# Reading a nanobody interface with a DUF4325 protein

## The starting interface

Our starting design is a nanobody (VHH) modelled against a DUF4325 domain-containing protein from Ignavibacteriales, possibly just one domain of it. Every structure and outcome here is computed from a predicted interface, not measured.

Target sequence: MKLYIKDIVQDTYTNAAGFALLTVLKSHLTDGQSIILSFKDSAPTSSSFLNSSIGELLDDYGFNTFKKMIKFVDLSSTQSQVLKNYFQACDCKS

Starting nanobody: QVQLVESGGGLVQAEGSLRLSCLVSGDISSGAVLGWYRQAPGKQREFVARIYGKNLTDYADSVRGRFTISKDNSKKTLYLQMGSLQPEDTAVYYCRLDSRRTYWGQGTQVTVSS

Structure prediction before any mutation:
């Protein structure tokens, strides 16, 4: 299932928008659907947004399951670096 | 608390149509996902359709092109228009709302005779 962040959320900076993304992702994942998440035409994500979306999802599923079920595509170099840094920080905490 | 009440189920002949409704009581948080699921006897509950985001919709492959999910925000009602019904569509249909918690309705029986 390919999903576009721009069509799901109102922004990429707030906890509320991050939670909206989380809710959509969890709805698909609990139905056994793997996800291709596209960042096409979306602004870079903040730590608040990531904590309320991807961070919550990692807490629920764990990193190994997360990696199998979700792929990120259409990343700018900036967004790719933001995600790399985010996952490194999460691995240090686990 | 959120409560979901389904209605519109019943007995219908194959190739027939039926419209299910789900009335949502209580507050619906921003970013909620609304959907329909079904469970046939002896089977696991399965996804049918969902509506979310900026009016995005998803359908299970088995119902795509035959079923249409929609909502009426002013009536706080979720709909499932079911067309070209087959005996395989016989199940209890459940309304679901995902937010901070997942909420389920009690279900409504749909029986499709051949």
């Amino acid at each position: 299932m390919k999903l576009y962040i721009k069509d799901i959320v109102q922004d990429t900076y707030t906890n509320a928008a991050g939670f909206a993304l989380l809710t959509v992702l969890k709805s698909h994942l609990t139905d056994g659907q793997s996800i291709i998440l596209s960042f096409k035409d979306s602004a870079p994500t903040s730590s608040s947004f990531l904590n309320s979306s991807i961070g919550e999802l990692l807490d629920d599923y764990g990193f190994n399951t997360f990696k199998k079920m979700i792929k990120f595509v259409d990343l700018s170099s900036t967004q790719s670096q933001v995600l790399k840094n985010y996952f490194q920080a999460c691995d240090c905490k686990s | 608390q959120v409560q979901l009440v389904e209605s519109g189920g019943g007995l219908v002949q194959a190739e027939g149509s039926l419209r299910l409704s789900c009335l949502v009581s209580g507050d619906i948080s921003s970013g909620a996902v609304l959907g329909w699921y079904r469970q046939a006897p002896g089977k696991q509950r399965e996804f049918v359709a969902r509506i979310y985001g900026k009016n995005l919709t998803d359908y299970a492959d088995s119902v795509r092109g035959r079923f249409t999910i929609s909502k009426d925000n002013s009536k706080k009602t979720l709909y499932l228009q079911m067309g070209s019904l087959q005996p395989e569509d016989t199940a209890v249909y459940y309304c679901r709302l995902d937010s901070r918690r997942t909420y389920w309705g009690q279900g409504t029986q749909v029986t499709v005779s051949s």

Numbering runs sequentially along each chain, not by an antibody scheme.

The nanobody lies along the target helix carrying F19 through D31. From CDR1, V33 packs against target T23, V24 and S27. From CDR3, R100 rests on target F19 and D98 hydrogen-bonds to S27. Binder R50 and R96 form salt bridges with target D31, which framework Y37 also hydrogen-bonds. In CDR2, Y52 and D58 meet target H28, while K54 and L56 reach D7.

Each trial changes the incumbent, the best design so far, and is compared with it. Changes always name binder residues.

## CDR1 and the target helix

Problem 1: Is the G31Q, R50M variant predicted to be an improvement or a regression over the start?

Solution: A large regression, with no reliable pose. Binder G31 only grazes target A20 and T23, but R50 bonds to target H28, D31 and Q33. Methionine has neither arginine's charge nor its hydrogen-bond donors, a plausible cause, though the glutamine may contribute.

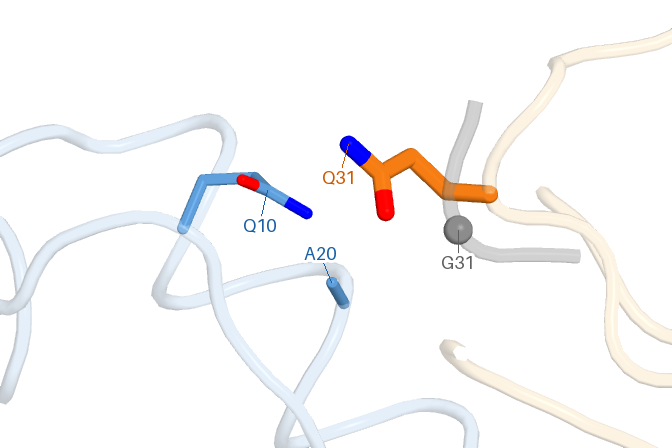
G31Q laid onto the earlier pose near target Q10 and A20, with the old side chain gray, the new one orange and target residues blue. Here and below, any dashes link polar atoms that lie close in one sampled model; only those that persist from model to model count as bonds in the text.

Problem 2: Is G31T with R100I predicted to be deleterious to binding?

Solution: No, the pair is neutral, and the incumbent stays. Binder T31 now packs against target A20, and I100 covers target F19 as arginine did. That contact seems to need nonpolar surface more than charge.

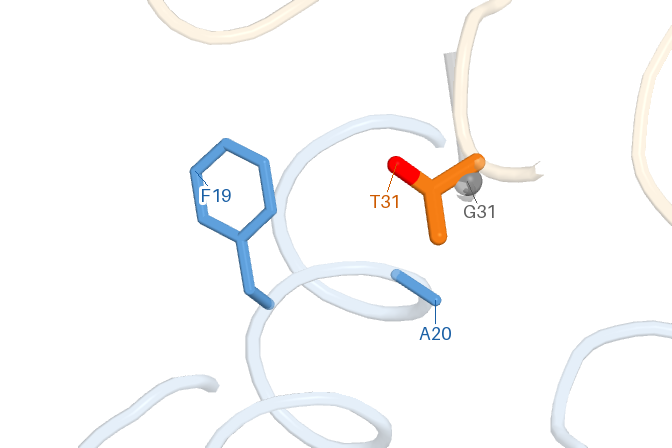
G31T near target F19 and A20.

Problem 3: After V33L, how well is this binder expected to bind?

Solution: Probably less well, so the change is dropped. Leucine keeps target V24 and S27 but loses T23, and binder R96 loses its bonds to target T30 and D31. The longer side chain may shift how the nanobody sits on the helix.

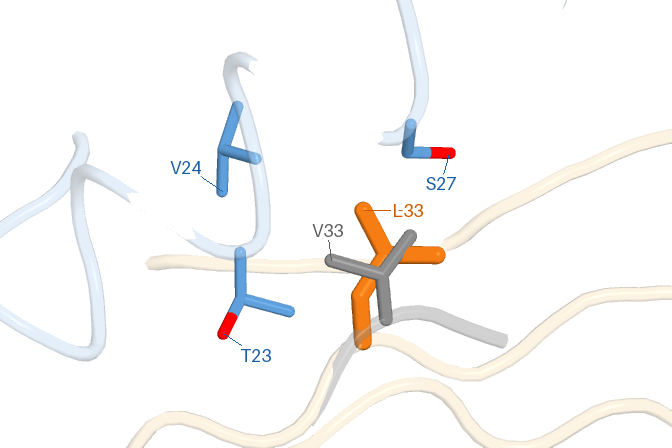
V33L beside target T23, V24 and S27.

## CDR2 and CDR3

Problem 4: In predicted binding, is D58N with S99T an improvement or a regression?

Solution: An improvement, and the new incumbent. Binder N58 packs on target M1 and H28, giving up aspartate's hydrogen bond to H28, while T99 stays at the fringe of F19 and T23. Binder R50 gains a hydrogen bond to target S27 and Y52 one to H28, although R96 lets go of T30 and D31. The rearrangement may explain the gain, but neither change is tested alone here.

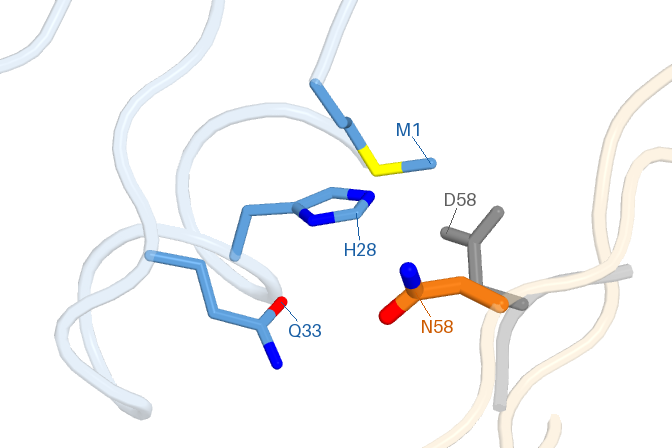
D58N beside target M1, H28 and Q33.

Problem 5: Is G53E with R96W deleterious to modelled binding?

Solution: Yes, severely; no pose can be trusted. Binder G53 lightly touches target D7 and I8, and R96 currently just brushes T30. Glutamate brings bulk and negative charge near acidic D7, while tryptophan removes a positive charge near target D31. Either could be responsible.

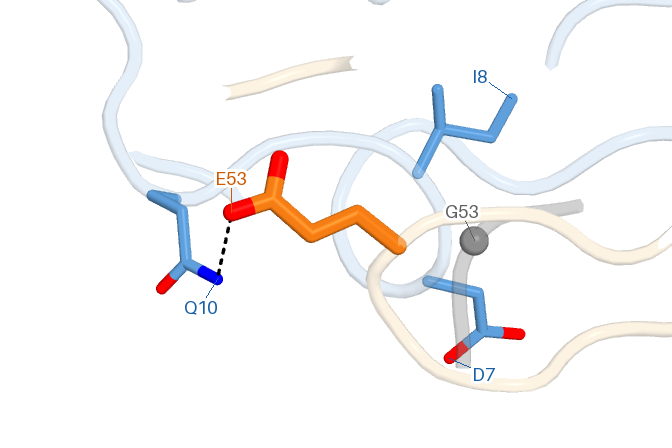
G53E near target D7, I8 and Q10.

Problem 6: After Y52R, T99K and R100G, how well is the nanobody predicted to bind?

Solution: Probably far less well, with no dependable pose. Binder Y52 packs on target L3, V24 and H28, a largely nonpolar patch that likely suits a ring better than a charge. Glycine also removes the side chain covering target F19, and lysine adds charge nearby, so the causes remain entangled.

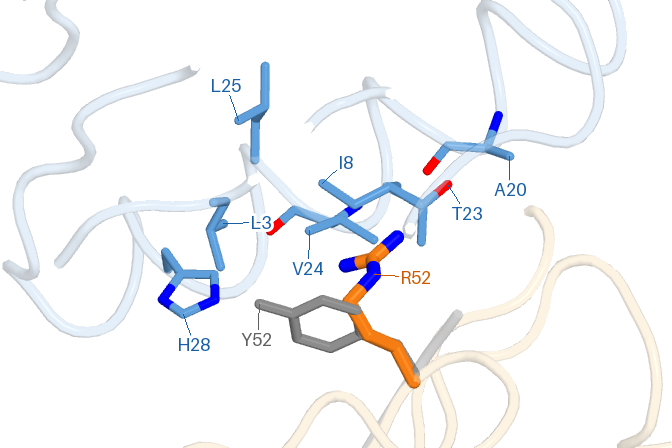
Y52R laid onto the earlier pose among target residues including L3, I8, V24 and H28.

Problem 7: Do the models make R96S with R100P an improvement or a regression?

Solution: A large regression, without a credible pose. Serine is too short to reach toward target T30 and D31 as binder R96 can. Proline replaces the side chain on target F19 and constrains the CDR3 backbone. Both could hurt.

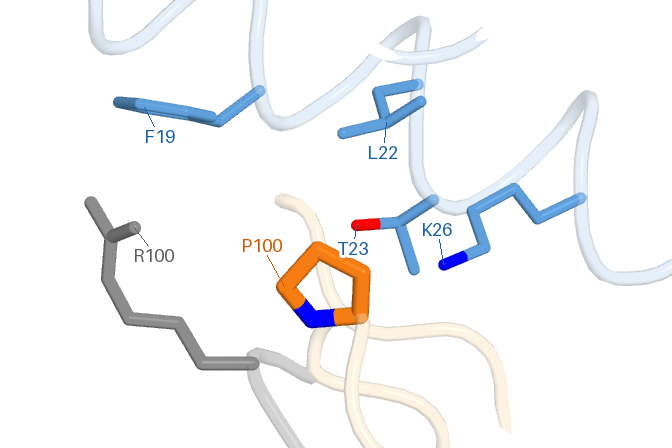
R100P near target F19, L22, T23 and K26.

## Across the binding loops

Problem 8: Is the combination I28V, A32Y and N58E predicted to be deleterious?

Solution: No, it is advantageous and becomes the incumbent. Binder V28 makes no lasting contact and Y32 only skims target T23, while E58 keeps the packing on M1 and H28 and adds a hydrogen bond to H28. Glutamate's reach may suit that histidine, though the credit is shared.

Elsewhere, the binder's G31 backbone bonds to target T23, V33 packs on S27, and R96 regains T30. Binder F47 leaves target D31, and R50 loses its bonds to S27.

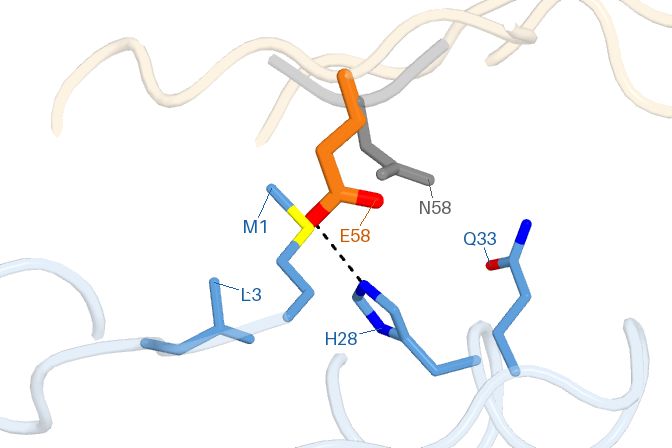
N58E beside target M1, L3, H28 and Q33.

Problem 9: After V33S, R50N and L56V, how well should the binder bind in the models?

Solution: Probably far less well; no convincing pose emerges. Serine offers less nonpolar surface to target T23, V24 and S27, and asparagine cannot replace the salt bridge to target D31. Valine shortens the side chain on D7. This trial cannot apportion the loss.

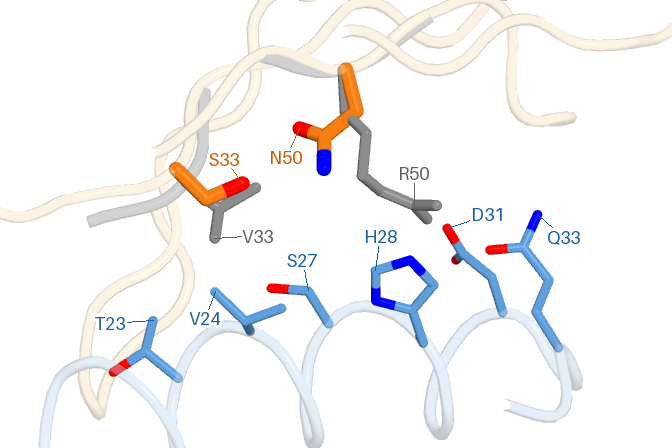
V33S and R50N laid onto the earlier pose near target T23, V24, S27, H28, D31 and Q33.

Problem 10: Is E58D, D98E and R100Y together a predicted improvement or regression?

Solution: A large regression, with the pose uncertain. The acids keep their charge but change their reach, which may upset binder 58's hydrogen bond to target H28 or 98's to S27. Tyrosine also puts a bulky ring by F19. Since the start binds in the model with D58, that residue alone seems an incomplete explanation.

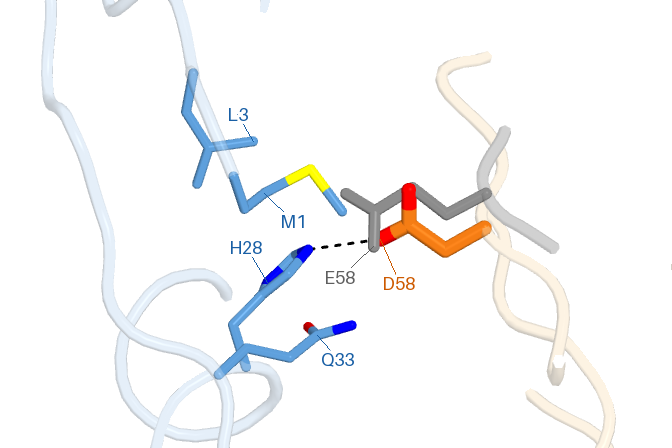
E58D near target M1, L3, H28 and Q33.

## Along CDR2

Problem 11: Is R50T deleterious to predicted binding?

Solution: Yes, strongly, leaving no reliable pose. This lone change removes binder R50's packing on target H28, salt bridge to D31 and hydrogen bond to Q33. Methionine and asparagine here also accompany large losses, suggesting that the site needs a long, positive hydrogen-bond donor.

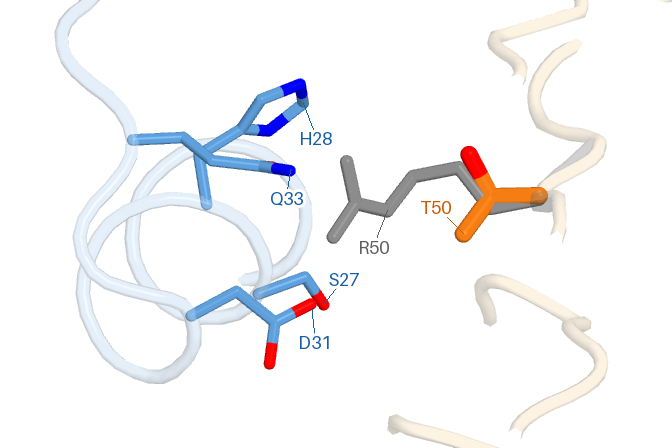
R50T laid onto the earlier pose near target S27, H28, D31 and Q33.

Problem 12: After G53R, how well is the binder expected to bind?

Solution: Probably far less well, with no trustworthy pose. Arginine might seem a natural partner for target D7, yet it fares like the variant containing G53E. With both charges faring badly, the likelier issue is limited room beside target D7 and I8, or a backbone shape that needs glycine.

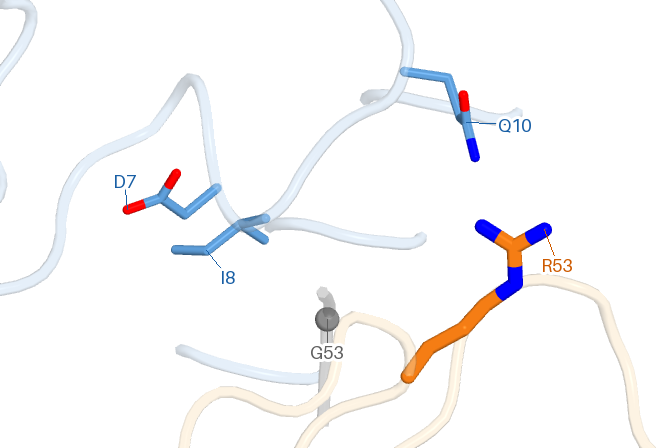
G53R near target D7, I8 and Q10.

Problem 13: In computed binding, is K54P an improvement or a regression?

Solution: A regression. Binder K54 hydrogen-bonds to the backbone of target K6, makes a backbone-to-backbone bond with D7 and packs on D7. Proline, which lacks a backbone NH, keeps only a glancing touch on D7. A new bond from binder R50 to the target's S27 backbone apparently cannot compensate.

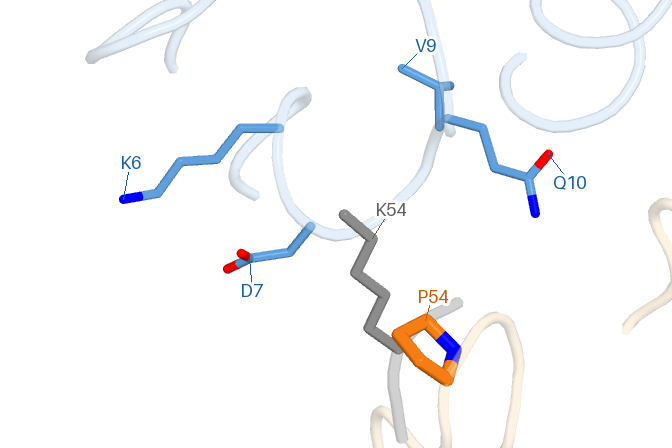
K54P beside target K6, D7, V9 and Q10.

Problem 14: Are Y52L, K54I and R100H together predicted to be deleterious?

Solution: Yes, deleterious. Binder L52 keeps target V24 but loses I8 and H28. I54 preserves the backbone bond and packing with target D7 but loses the bond to K6, while H100 still covers F19. The thinner CDR2 contacts are the likely cause.

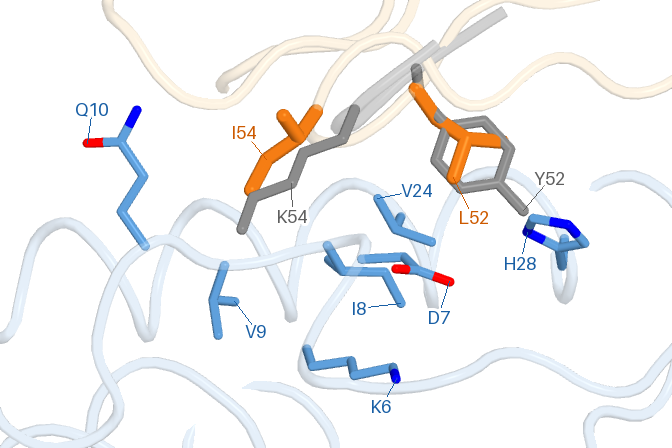
K54I and Y52L near target K6, D7, I8, V24 and H28.

## Around the rim

Problem 15: After T99S, how well is the binder predicted to bind?

Solution: Probably about as well, and T99 stays. Threonine grazes target T23, and serine grazes F19 and T23. The binder's G31 backbone bond to T23 disappears without evident cost. This hints that D58N matters more than S99T in trial 4, although the background differs.

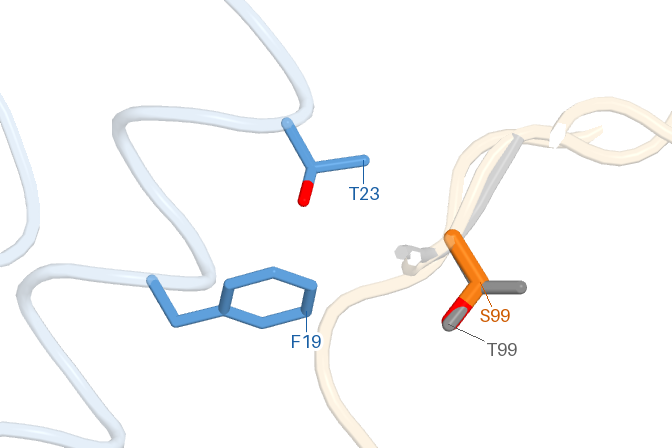
T99S near target F19 and T23.

Problem 16: Is L56V a predicted improvement or regression?

Solution: An improvement, giving a new incumbent. Both binder side chains pack on target D7, so the contacts do not explain the gain; compact, beta-branched valine may simply fit better. The result also points toward V33S or R50N as the trouble in trial 9.

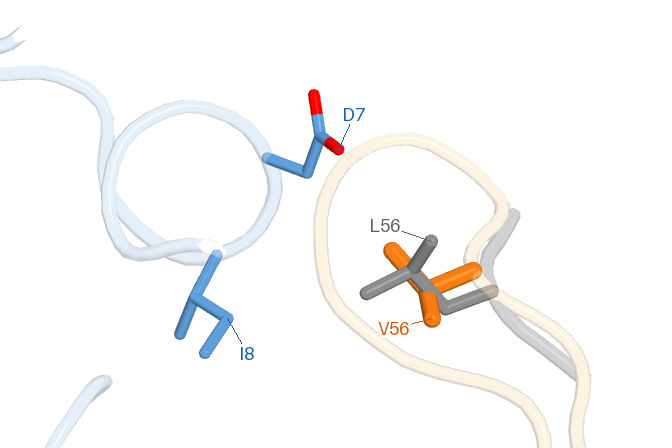
L56V beside target D7 and I8.

Problem 17: Is V28I deleterious to modelled binding?

Solution: No, it is neutral, and V28 stays. Neither binder residue holds a contact with the target, and the G31 backbone bond to target T23 again proves dispensable. The gain in trial 8 therefore probably comes from A32Y, N58E or both.

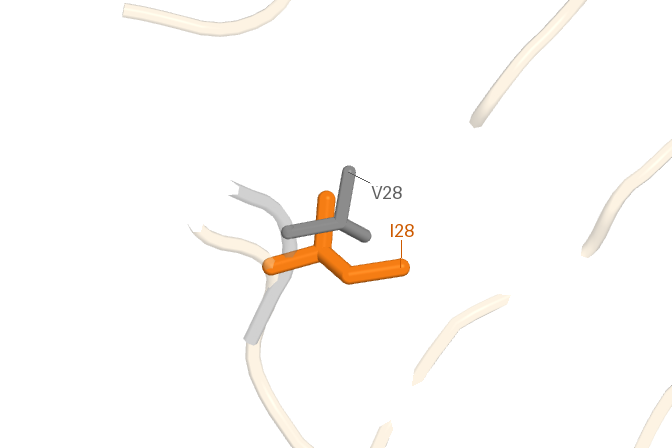
V28I, with no target residue close enough to be drawn.

Problem 18: After R96V, how well is the binder expected to bind?

Solution: Probably far less well, so R96 stays. Valine loses the hydrogen bond to target T30 and the salt bridge to D31, and binder R50 loses its bond to target Q33. Although R96's contacts come and go between designs, all its replacements occur in much weaker predictions, suggesting that its charge and reach matter.

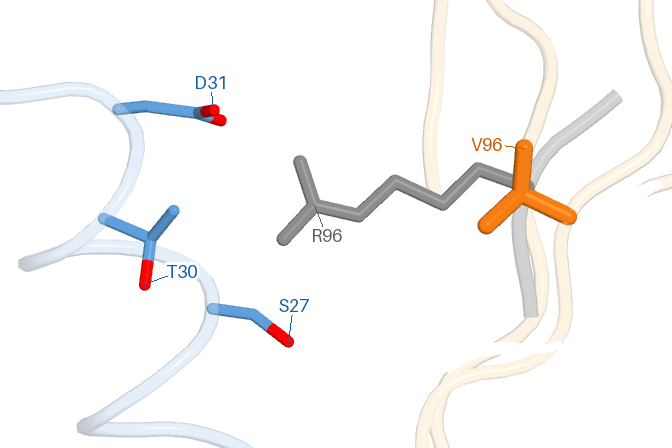
R96V near target S27, T30 and D31.

## The whole interface

The overall best design comes from trial 16 and carries I28V, A32Y, L56V, D58E and S99T. It is predicted to bind far better than the start, with a confidently modelled interface.

Final nanobody: QVQLVESGGGLVQAEGSLRLSCLVSGDVSSGYVLGWYRQAPGKQREFVARIYGKNVTEYADSVRGRFTISKDNSKKTLYLQMGSLQPEDTAVYYCRLDTRRTYWGQGTQVTVSS

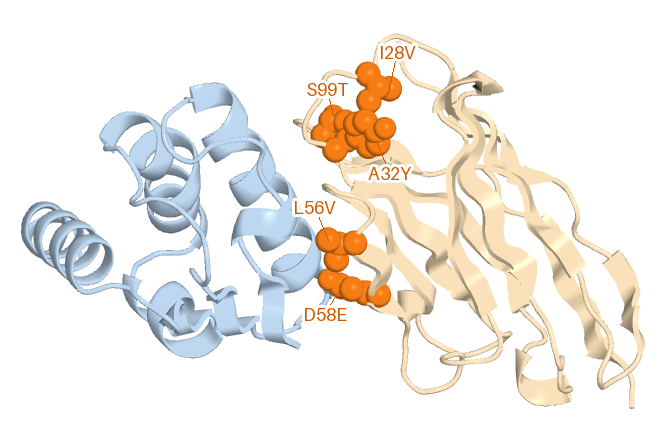
The final complex, with the target pale blue, the binder pale orange and side chains that differ from the start as orange spheres.

The predictions favor long, positive arginines at binder 50 and 96, joining Y37 around target D31 and reaching Q33 and T30. They favor valine at 33 against the target helix, an aromatic Y52 across target I8, V24 and H28, and E58 against M1 and H28, though glutamate's benefit is not isolated. D98 supplies a hydrogen bond to target S27.

Beside target K6 and D7, the models prefer glycine at binder 53, lysine at 54 and compact valine at 56. Binder 100 can cover target F19 with arginine or isoleucine, while 28 and 99 tolerate conservative swaps.

They disfavor short, uncharged replacements for the arginines at 50 and 96, large side chains at 53, proline at 54 and leucine at 33.